Researcher: Which surface of the target does the binder cover?

Modeller: The target is a VRR-NUC domain-containing protein from Enterobacteriaceae. The starting nanobody covers a mixed patch on it. Leu146 and Val138 give greasy contact, Lys50, Lys139 and Arg143 are positive, and Glu53, Glu135 and Glu148 are negative. Phe46 and His51 sit at the same site. Every structure here is modelled, and every verdict on binding comes from computed interface predictions, not from experiment.

Researcher: These are the two sequences, each numbered straight along its chain rather than by an antibody scheme.
Target: MASVIARLEQDLAPSVHAKALTQLANKPELLKGNYEHWDQVRYFDFMHRKHREIYELLHATPNGGARSDKVGFDMKAEGQKKGYPDATLDAARGVYHGLRLELKFGKGRPTPEQLEWQQRLREQGYCYEIVVGWEMMVKMTLRYWLLEPGQSISTD
Starting binder, the first reference: QVQLQESGGGLVQPGGSLRLSCAASGFKVSLVNMGWFRQAPGKEREFVAASYPVKDTTNYADSVKGRFTISTDNAKNTVYLQMNSLNSGDTAVYYCAADKRGSDDTRNLSNYQYWGQGTQVTVSS

This is the structural model for those sequences.
């Protein structure tokens, strides 16, 4: 009983994603130059609010950003690699072992490193998709989740 | 196997209310586009209402806006159509439908792969 009540209370509190979006609403200037970041926040906020079962198997790869040379070196020394997908869904569906998603905003295009990761992951049986905009990311996530055994993802 | 079973149809007076149910199996109703369509005698099947999980929105035909409400009970895996202020123009067979591909155009009946058998709603004085 107590753990159920605590879980319900946690579910009602604003998520870190919702808190970030509130900050954006209060300071719209935070959006400029960070459109892809904010789209990823919108994606995780939506999945947390509306698709919690899926959200519990989603994970974001730490993005680069303004960091000291020391921090950047340490992350690479610990094994971080350029171009790894922005988000992972660790659920096997259809013919795949999991979903990997790269989010782009506007006319953003994949880098050579991202394309190399796409090839590697597909060869290992992962579904890797590059999507434009957080709503398309939701659509791809739901399509993936609904795959029946033996099915492949349709990008149409 | 995917199955959709409508219920709740019947005879109702003008101005009355009725709630249709669509019990689904083989998928979670919260993850797919769920739609209600209707067909009056001698007419083509037409869109009534749909849910669109990608944006967490609903769409309604102009003729039913404000009177009809689509909703879900995820625990029962059931979709409802609450119909209020019914008039004779609402007389039809009502069909529940599902689009597992999540098409953006929720109004287009050709985007729905699964259909129920239909339930008759008759509005008469």
């Amino acid at each position: 009983m107590a753990s159920v009540i605590a879980r319900l209370e946690q579910d009602l509190a604003p998520s870190v994603h919702a808190k970030a979006l509130t900050q954006l609403a209060n300071k719209p200037e935070l959006l400029k130059g960070n459109y892809e970041h904010w789209d990823q926040v919108r994606y995780f906020d939506f999945m947390h609010r509306k698709h919690r079962e899926i959200y519990e198997l989603l994970h974001a790869t730490p993005n680069g950003g303004a960091r000291s040379d020391k921090v950047g070196f340490d992350m690479k020394a610990e094994g971080q690699k350029k171009g790894y997908p922005d988000a992972t869904l660790d659920a096997a569906r259809g013919v795949y072992h999991g979903l990997r998603l790269e989010l782009k905003f506007g006319k953003g295009r994949p880098t050579p490193e991202q394309l190399e990761w796409q090839q590697r992951l597909r060869e290992q049986g992962y579904c890797y998709e590059i999507v434009v905009g957080w709503e398309m990311m939701v659509k791809m996530t739901l399509r993936y989740w609904l795959l029946e055994p033996g099915q492949s993802i349709s990008t149409d | 196997q995917v199955q959709l079973q409508e219920s709740g149809g019947g005879l109702v007076q003008p101005g009355g209310s009725l709630r249709l149910s669509c019990a689904a199996s083989g998928f979670k109703v919260s993850l797919v586009n769920m739609g209600w369509f209707r067909q009056a005698p001698g007419k083509e099947r037409e869109f009534v209402a749909a849910s669109y999980p990608v944006k967490d929105t609903t769409n309604y035909a102009d003729s039913v806006k404000g009177r009809f409400t689509i909703s879900t009970d995820n625990a029962k895996n059931t979709v409802y159509l609450q119909m209020n202020s019914l008039n004779s123009g609402d007389t039809a067979v009502y069909y529940c439908a599902a689009d597992k591909r999540g098409s953006d155009d929720t109004r287009n009946l050709s985007n729905y792969q699964y259909w129920g058998q239909g339930t008759q709603v008759t509005v008469s004085s």

Researcher: The first candidate carries S30P, L31M and R101L. In the reference, CDR1 residue Ser30 lightly touches target His51, and Leu31 beside it packs against His51 and Leu146. In CDR3, the backbone of Arg101 hydrogen-bonds to target Arg143. How would these replacements change the interaction?

Modeller: They are predicted to weaken it, so the reference stays. The model finds no pose it can trust, so the new contacts can't be read, and nothing shows which replacement is responsible.

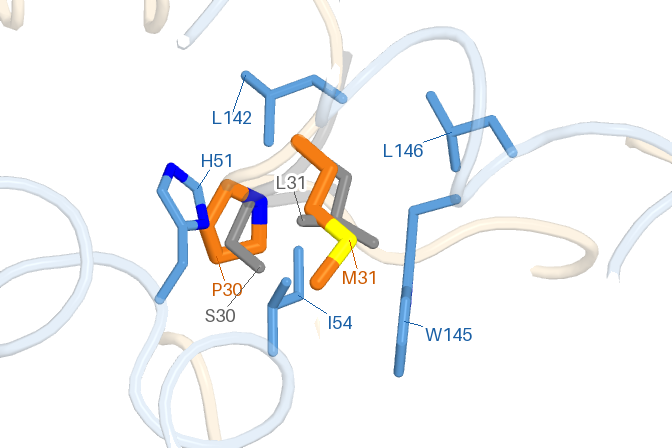
Close-up of S30P and L31M near target residues His51, Ile54, Leu142, Trp145 and Leu146, with the old side chains gray, the new ones orange and the target's blue. In every panel, a dashed line is a polar contact in that particular model; only those that persist from model to model count as bonds in the text.

Researcher: Next come K55G, R101N and G102L. Binder Lys55, in CDR2, packs on target Glu135 and forms a salt bridge with it. Arg101 has its backbone bond to Arg143, and Gly102 only brushes Lys139. How does this candidate fare against the reference?

Modeller: It is predicted to fare better and becomes the reference. Gly55 and Asn101 keep only light contacts, so the Glu135 salt bridge is gone. Leu102 now packs on target Leu142, and its backbone hydrogen-bonds to Lys139. Perhaps a side chain at 102, where glycine has none, offsets the losses.

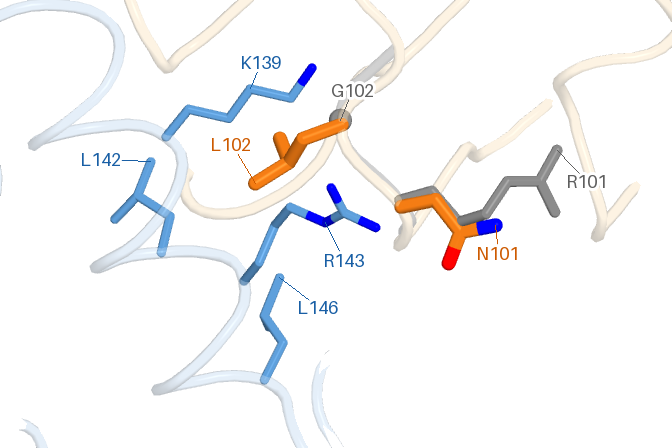
Close-up of R101N and G102L near target residues Lys139, Leu142, Arg143 and Leu146.

Researcher: On that reference, take S30K, V54I and D104T. Ser30 lightly touches His51, CDR2 residue Val54 packs on Glu135, Val138 and Lys139, and CDR3 residue Asp104 has a salt bridge with Lys139. Does the binder become less sticky?

Modeller: Yes, much less sticky by prediction, and the reference is unchanged. No reliable pose emerges. One likely factor is that Thr104 is uncharged and cannot replace the salt bridge to Lys139, though three replacements arrive together.

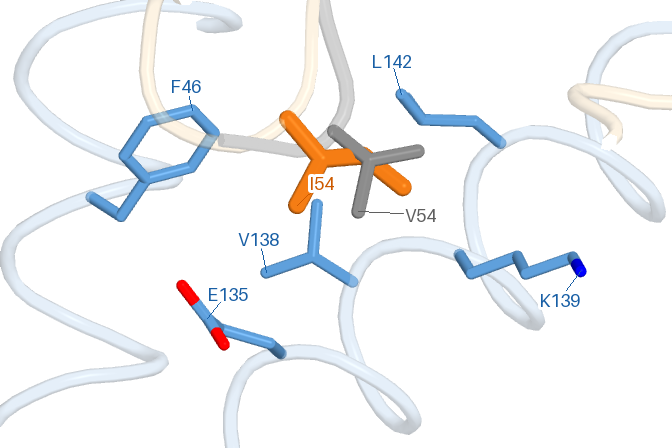
Close-up of V54I near target residues Phe46, Glu135, Val138, Lys139 and Leu142.

Researcher: Now V54I, D56W and K100N. Val54 has the contacts just described. Asp56, in CDR2, packs on Phe46 and Lys50 and has a salt bridge with Lys50, while CDR3 residue Lys100 pairs with Glu148. Upgrade or downgrade?

Modeller: A large downgrade, as modelled, so it is set aside. The placement is too uncertain to list contacts. Two charged side chains become neutral, which probably costs the pairings with Lys50 and Glu148.

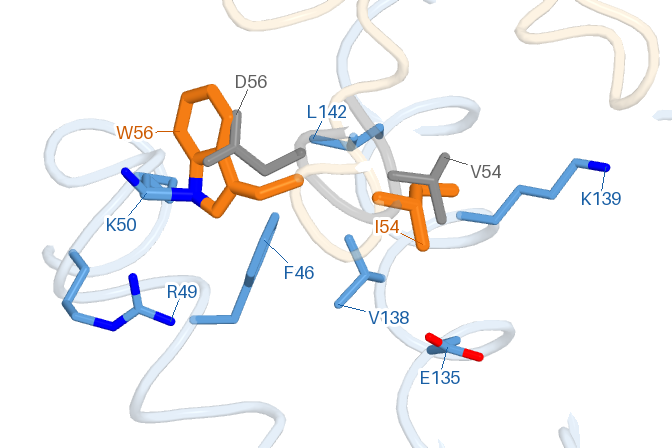
Close-up of V54I and D56W near target residues Phe46, Arg49, Lys50, Glu135, Val138, Lys139 and Leu142.

Researcher: What about L31R, D56Q and L102F? Leu31 packs on Leu146, Asp56 holds Lys50 and touches Phe46, and Leu102 packs on Leu142 with a backbone bond to Lys139. How would they change the interaction?

Modeller: They would weaken it severely, the predictions say, and the reference stands. Again the model settles on no dependable pose. Arg31 would bring a charge to a spot where leucine meets greasy Leu146, a plausible but unisolated cause.

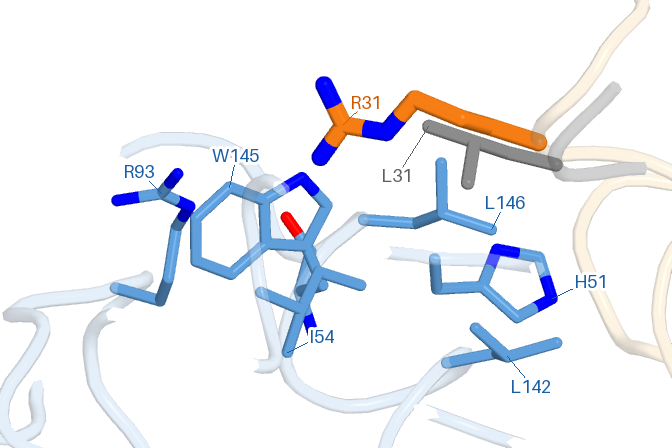
Close-up of L31R, laid onto the earlier design's pose, near target residues His51, Ile54, Arg93, Leu142, Trp145 and Leu146.

Researcher: The next candidate has L31F, V54I, K100R and D104R. The old residues pack on Leu146 (Leu31) and on Glu135, Val138 and Lys139 (Val54), and make salt bridges with Glu148 (Lys100) and Lys139 (Asp104). How does it fare?

Modeller: Far worse, in the predictions, so nothing carries over. The new contacts can't be resolved. Arg104 would set a positive charge where Asp104 meets positive Lys139, so repulsion may contribute.

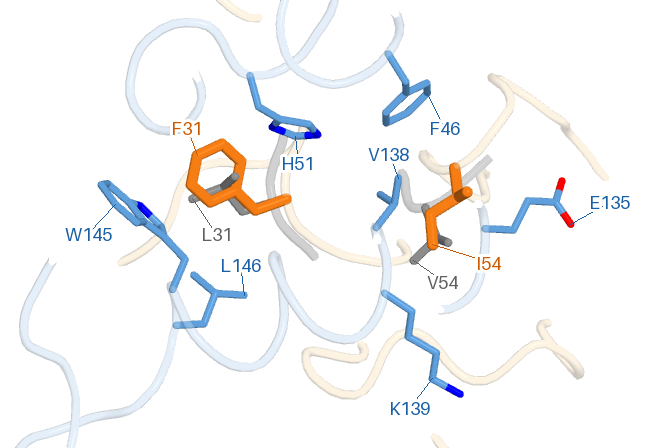
Close-up of L31F and V54I near target residues Phe46, His51, Glu135, Val138, Lys139, Trp145 and Leu146.

Researcher: Consider L31M, N101L and L102Q. Leu31 packs on Leu146, Asn101 lightly touches Lys139 and Arg143, and Leu102 packs on Leu142 with its backbone bonded to Lys139. Does the binder become less sticky?

Modeller: No, it is expected to be stickier, and it is the new reference. Met31 packs on Ile54, Leu142, Trp145 and Leu146. Leu101 packs on Arg143 and makes a backbone bond to it. Gln102 keeps the backbone bond to Lys139 and packs on that residue, while Lys100 gains a side-chain bond to the backbone of Leu146. Val54 loses Val138, and Asp56 no longer packs on Lys50. Methionine's long, greasy side chain probably suits the patch around Leu146.

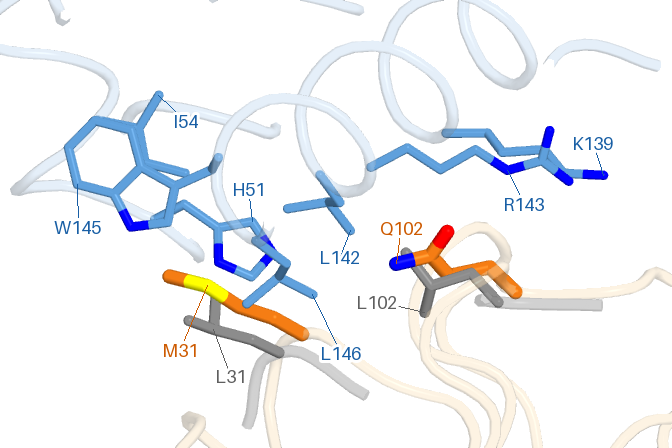
Close-up of L31M and L102Q near target residues His51, Ile54, Lys139, Leu142, Arg143, Trp145 and Leu146.

Researcher: Then M31L, P53T and Q102L. Met31 has its four greasy neighbours, CDR2 residue Pro53 lightly touches Phe46, and Gln102 packs on Lys139 and bonds to it through its backbone. Upgrade or downgrade?

Modeller: A predicted downgrade, so the reference holds. Leu31 packs only on Trp145 and Leu146. Thr53 lightly touches Phe46, His51 and Leu142. Leu102 keeps the Lys139 contacts and adds Leu142, and Val54 regains Val138, but Leu101 stops packing on Arg143. The shorter side chain at 31 may cover less of the greasy patch.

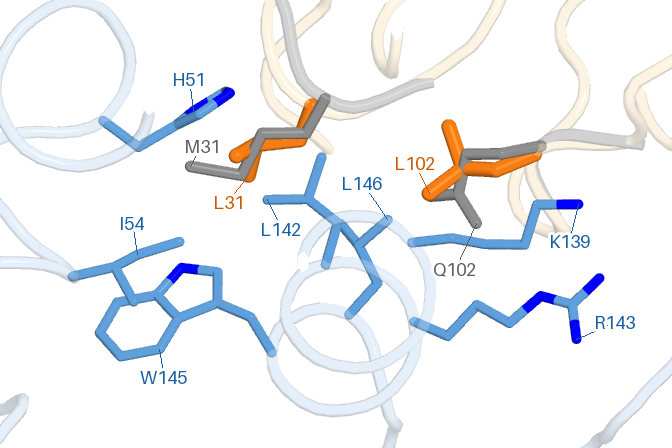
Close-up of M31L and Q102L near target residues His51, Ile54, Lys139, Leu142, Arg143, Trp145 and Leu146.

Researcher: Try D56G, L101N, Q102L and Q113N. Asp56 packs on Phe46 and pairs with Lys50. Leu101 packs on Arg143 and bonds to it through its backbone, Gln102 does the same with Lys139, and Gln113 has no steady contact. How would these change the interaction?

Modeller: They would weaken it, according to the model, and the reference is kept. Gly56 and Asn113 make no steady contact. Asn101 keeps only its backbone bond, while Leu102 keeps the Lys139 contacts and adds Leu142. Val54 trades Lys139 for Val138. Glycine has no side chain to pair with Lys50, which may be part of the loss.

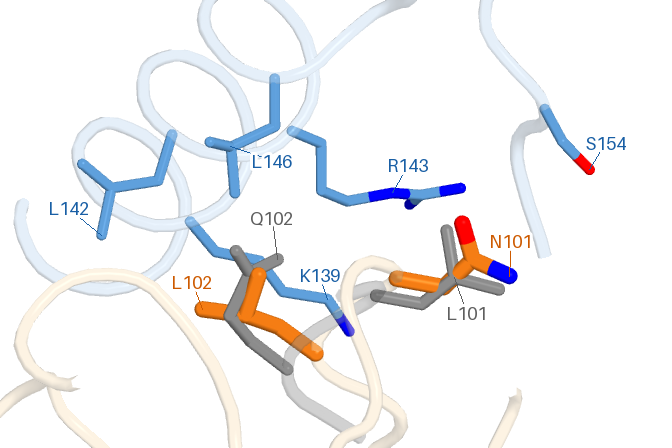
Close-up of L101N and Q102L near target residues Lys139, Leu142, Arg143, Leu146 and Ser154.

Researcher: Next, S30P with G55Y. Ser30 lightly touches His51, and Gly55 lightly touches Glu135. How does this candidate fare?

Modeller: It fares better in the predictions and takes over as reference. Pro30 still only grazes His51, while Tyr55 packs on Glu135. Nearby, Tyr52 packs on Lys139 and hydrogen-bonds to it, and Val54 regains Val138. Asp56 loses its salt bridge to Lys50. The larger side chain at 55 probably helps by giving Glu135 something to pack against.

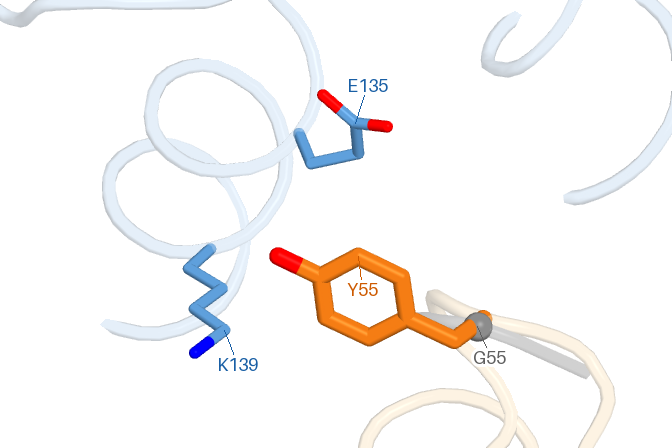
Close-up of G55Y near target residues Glu135 and Lys139, with the old binder laid onto the new pose.

Researcher: And K28N, V54Y and D56W? CDR1 residue Lys28 has a salt bridge with Glu53, Val54 packs on Glu135, Val138 and Lys139, and Asp56 now has no steady contact. Is the binder less sticky?

Modeller: Yes, far less sticky as computed, so the reference remains. No pose is firm enough to describe. Asn28 is neutral and cannot keep the salt bridge to Glu53, which may matter here.

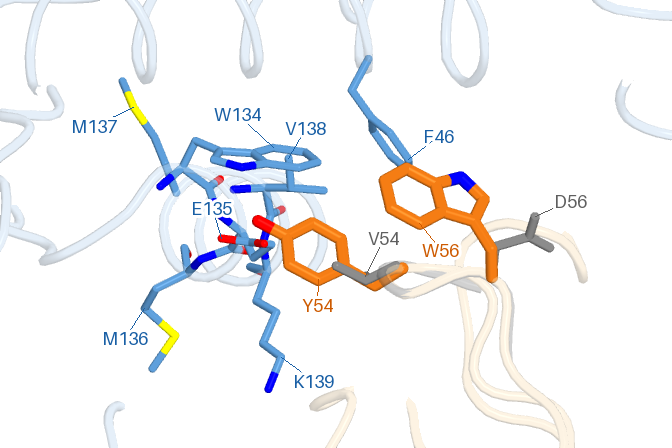
Close-up of V54Y and D56W, laid onto the earlier design's pose, near target residues Phe46, Trp134, Glu135, Met136, Met137, Val138 and Lys139.

Researcher: Take just L101N and Q102L. Leu101 packs on Arg143 and Ser154 with a backbone bond to Arg143. Gln102 packs on Lys139 and has a backbone bond to it. Upgrade or downgrade?

Modeller: A steep downgrade, by prediction, and it is not adopted. Asn101 only grazes Lys139 and Arg143. Leu102 keeps its Lys139 contacts and adds Leu142, yet Met31 loses Leu142 and Tyr52 loses Lys139. Short, polar Asn101 probably gives up useful packing, though the pair is not separated.

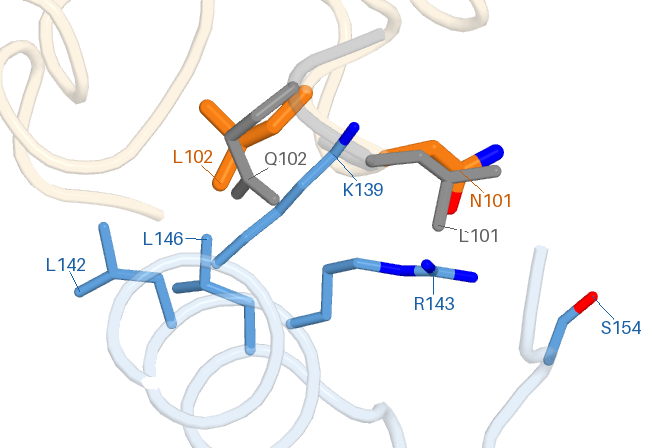
Close-up of L101N and Q102L near target residues Lys139, Leu142, Arg143, Leu146 and Ser154.

Researcher: Now F27L, P30I and D56F. CDR1 residues Phe27 and Pro30 lightly touch Leu146 and His51 in turn, and Asp56 has no steady contact. How would they change the interaction?

Modeller: They are predicted to weaken it greatly, leaving the reference in place. The pose is unreliable, and the slight contacts of the old residues don't explain so large a drop.

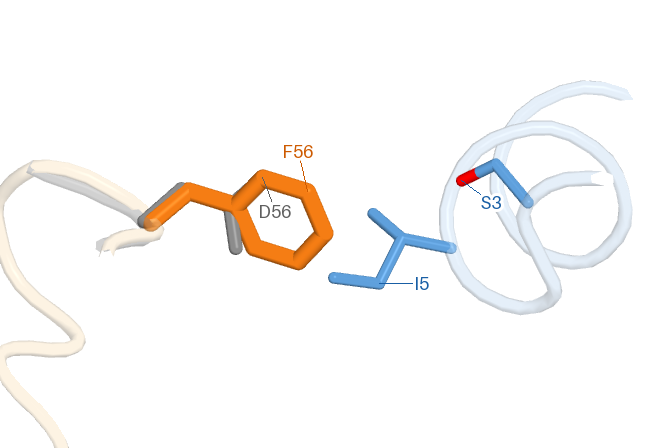
Close-up of D56F, laid onto the earlier design's pose, near target residues Ser3 and Ile5.

Researcher: The following candidate has P53A, Y55N, S103H and L109P. Pro53 lightly touches Phe46, and Tyr55 packs on Glu135. Ser103 and Leu109, both in CDR3, have no steady contact. How does it fare?

Modeller: Better, the model expects, so it becomes the reference. Asn55 packs on Trp134 and Glu135 and hydrogen-bonds to Glu135. Ala53 lightly touches Phe46, Val138 and Leu142, His103 grazes Asp156, and Pro109 touches nothing steadily. Asp56 regains Phe46 and Lys50, including the salt bridge, while Tyr52 loses Lys139 and Val54 loses Val138. Polar Asn55 may suit charged Glu135, but four replacements share the result.

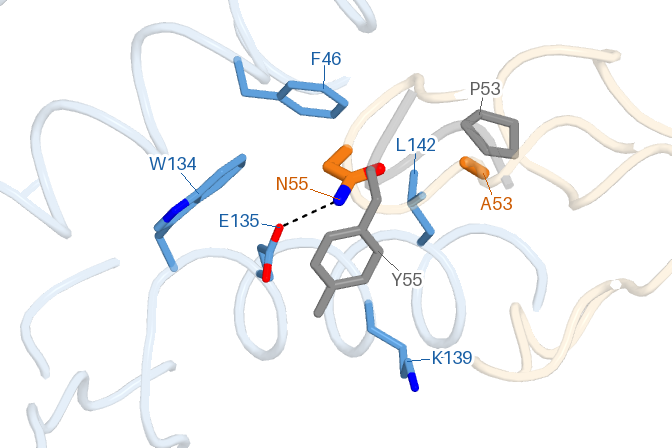
Close-up of P53A and Y55N near target residues Phe46, Trp134, Glu135, Lys139 and Leu142.

Researcher: On this reference, try K100G and D104Q. Lys100 packs on Leu146 and pairs with Glu148, and Asp104 pairs with Lys139. Does the binder become less sticky?

Modeller: Yes, markedly less sticky in the predictions, so it is dropped. Gly100 only grazes Leu146, Gln104 has no steady contact, and Gln102 loses Leu142. The likely reason is the loss of two charges that faced opposite ones.

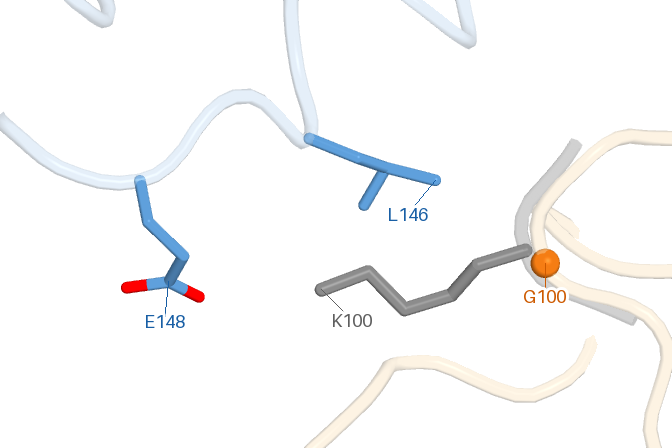
Close-up of K100G near target residues Leu146 and Glu148.

Researcher: What of V54W and L101R? Val54 packs on Glu135 and Lys139, and Leu101 packs on Arg143 with its backbone bond. Upgrade or downgrade?

Modeller: A major downgrade, as predicted, and the reference stays. Trp54 packs on Glu135, Val138 and Lys139, but Arg101 keeps only the backbone bond. Asp56 gains a salt bridge with Arg49 but stops packing on Lys50, Met31 loses Leu142, and Lys100 stops packing on Leu146. Arg101 places like charges near each other at Arg143, a possible cost.

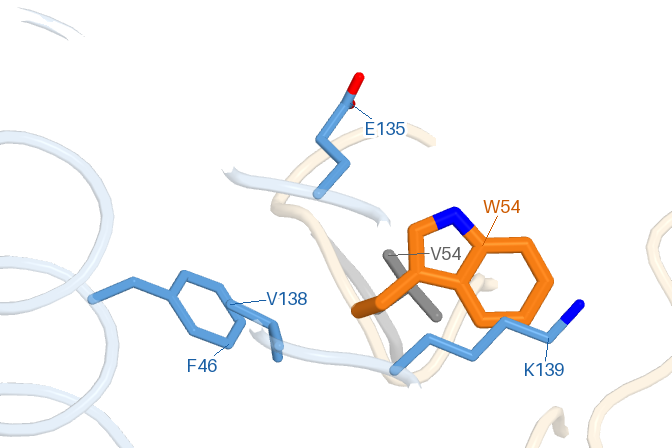
Close-up of V54W near target residues Phe46, Glu135, Val138 and Lys139.

Researcher: Then A53L and D56N. Ala53 lightly touches Phe46, Val138 and Leu142, and Asp56 packs on Phe46 and Lys50 with a salt bridge to Lys50. How would they change the interaction?

Modeller: They would weaken it badly, by the model's reckoning, so neither is kept. Leu53 packs on Leu142, and Tyr52 bonds to Lys139. But Asn56 only grazes Lys50, Asn55 loses both contacts with Glu135, and Gln102 loses Leu142. Neutral Asn56 cannot form the salt bridge, which probably contributes.

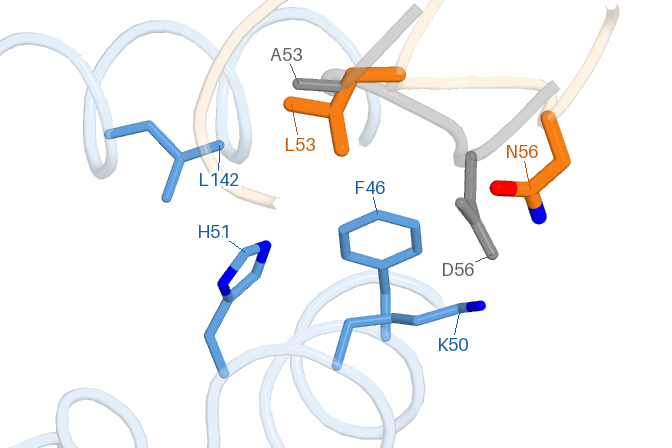
Close-up of A53L and D56N near target residues Phe46, Lys50, His51 and Leu142.

Researcher: Finally, P30L, V32I, Q102W and D104I. Pro30 and CDR1 residue Val32 lightly touch His51 and Leu146 in turn. Gln102 packs on Lys139 and Leu142 with a backbone bond to Lys139, and Asp104 pairs with Lys139. How does this candidate fare?

Modeller: Worse, on the predictions, and the reference is unchanged. Leu30 packs on Lys50 and His51, and Trp102 on Lys139, Leu142, Arg143 and Leu146, while Ile32 still only grazes Leu146. Ile104 has no steady contact, Lys100 loses Leu146 and Glu148, and Leu101 loses its backbone bond. Greasy Ile104 cannot pair with Lys139, which may outweigh the added packing.

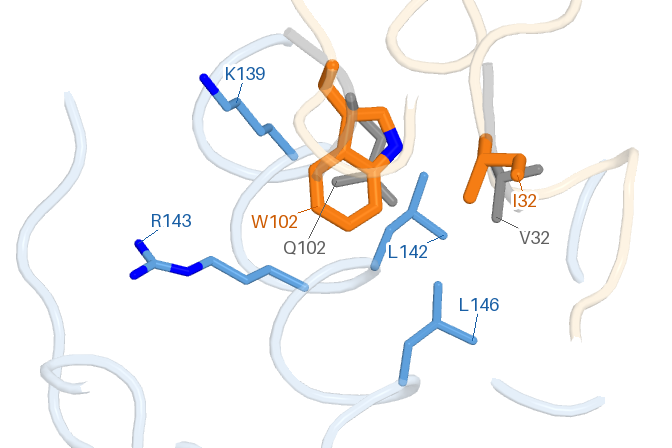
Close-up of V32I and Q102W near target residues Lys139, Leu142, Arg143 and Leu146.

Researcher: Which design is the overall best?

Modeller: The one that brought in P53A, Y55N, S103H and L109P. It is predicted to be far better than the starting binder.
Final binder: QVQLQESGGGLVQPGGSLRLSCAASGFKVPMVNMGWFRQAPGKEREFVAASYAVNDTTNYADSVKGRFTISTDNAKNTVYLQMNSLNSGDTAVYYCAADKLQHDDTRNPSNYQYWGQGTQVTVSS

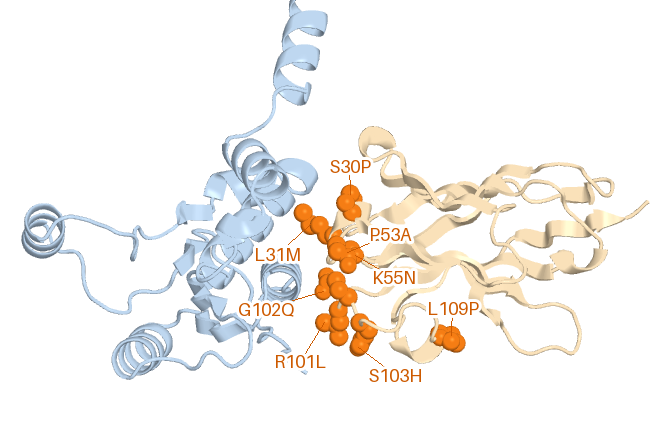
The whole final complex, with the target pale blue, the binder pale orange and the side chains that differ from the start shown as orange spheres.

Researcher: So what does this target want from a binder?

Modeller: The predictions favor matched charges around a greasy centre. Positive Lys28 faces Glu53 and Lys100 faces Glu148, while negative Asp56 faces Lys50 and Asp104 faces Lys139. Every candidate that replaces one of these four is predicted to be worse, though always alongside other replacements. Asp56 is the less clear case, because one improved reference lacks its salt bridge.

Researcher: And the uncharged positions?

Modeller: Position 31 favors a flexible, greasy side chain. Methionine covers Ile54, Leu142, Trp145 and Leu146, although L31M also appears in the losing first candidate. Val54 is best left alone, since isoleucine, tyrosine and tryptophan all appear only in losing sets. At 55, asparagine suits Glu135 in the final design, but glycine and tyrosine also featured in improvements. At 101 and 102, leucine and glutamine pack well while their backbones hold Arg143 and Lys139, and reversing both together is costly.

Researcher: What should a designer avoid?

Modeller: Avoid neutralising or reversing the paired charges, putting a charge at 31, or trading a salt bridge for bulk. Extra packing from Trp54, Leu53 or Trp102 came with losses elsewhere. No replacement was tested alone, so these remain leanings for single positions, not proofs.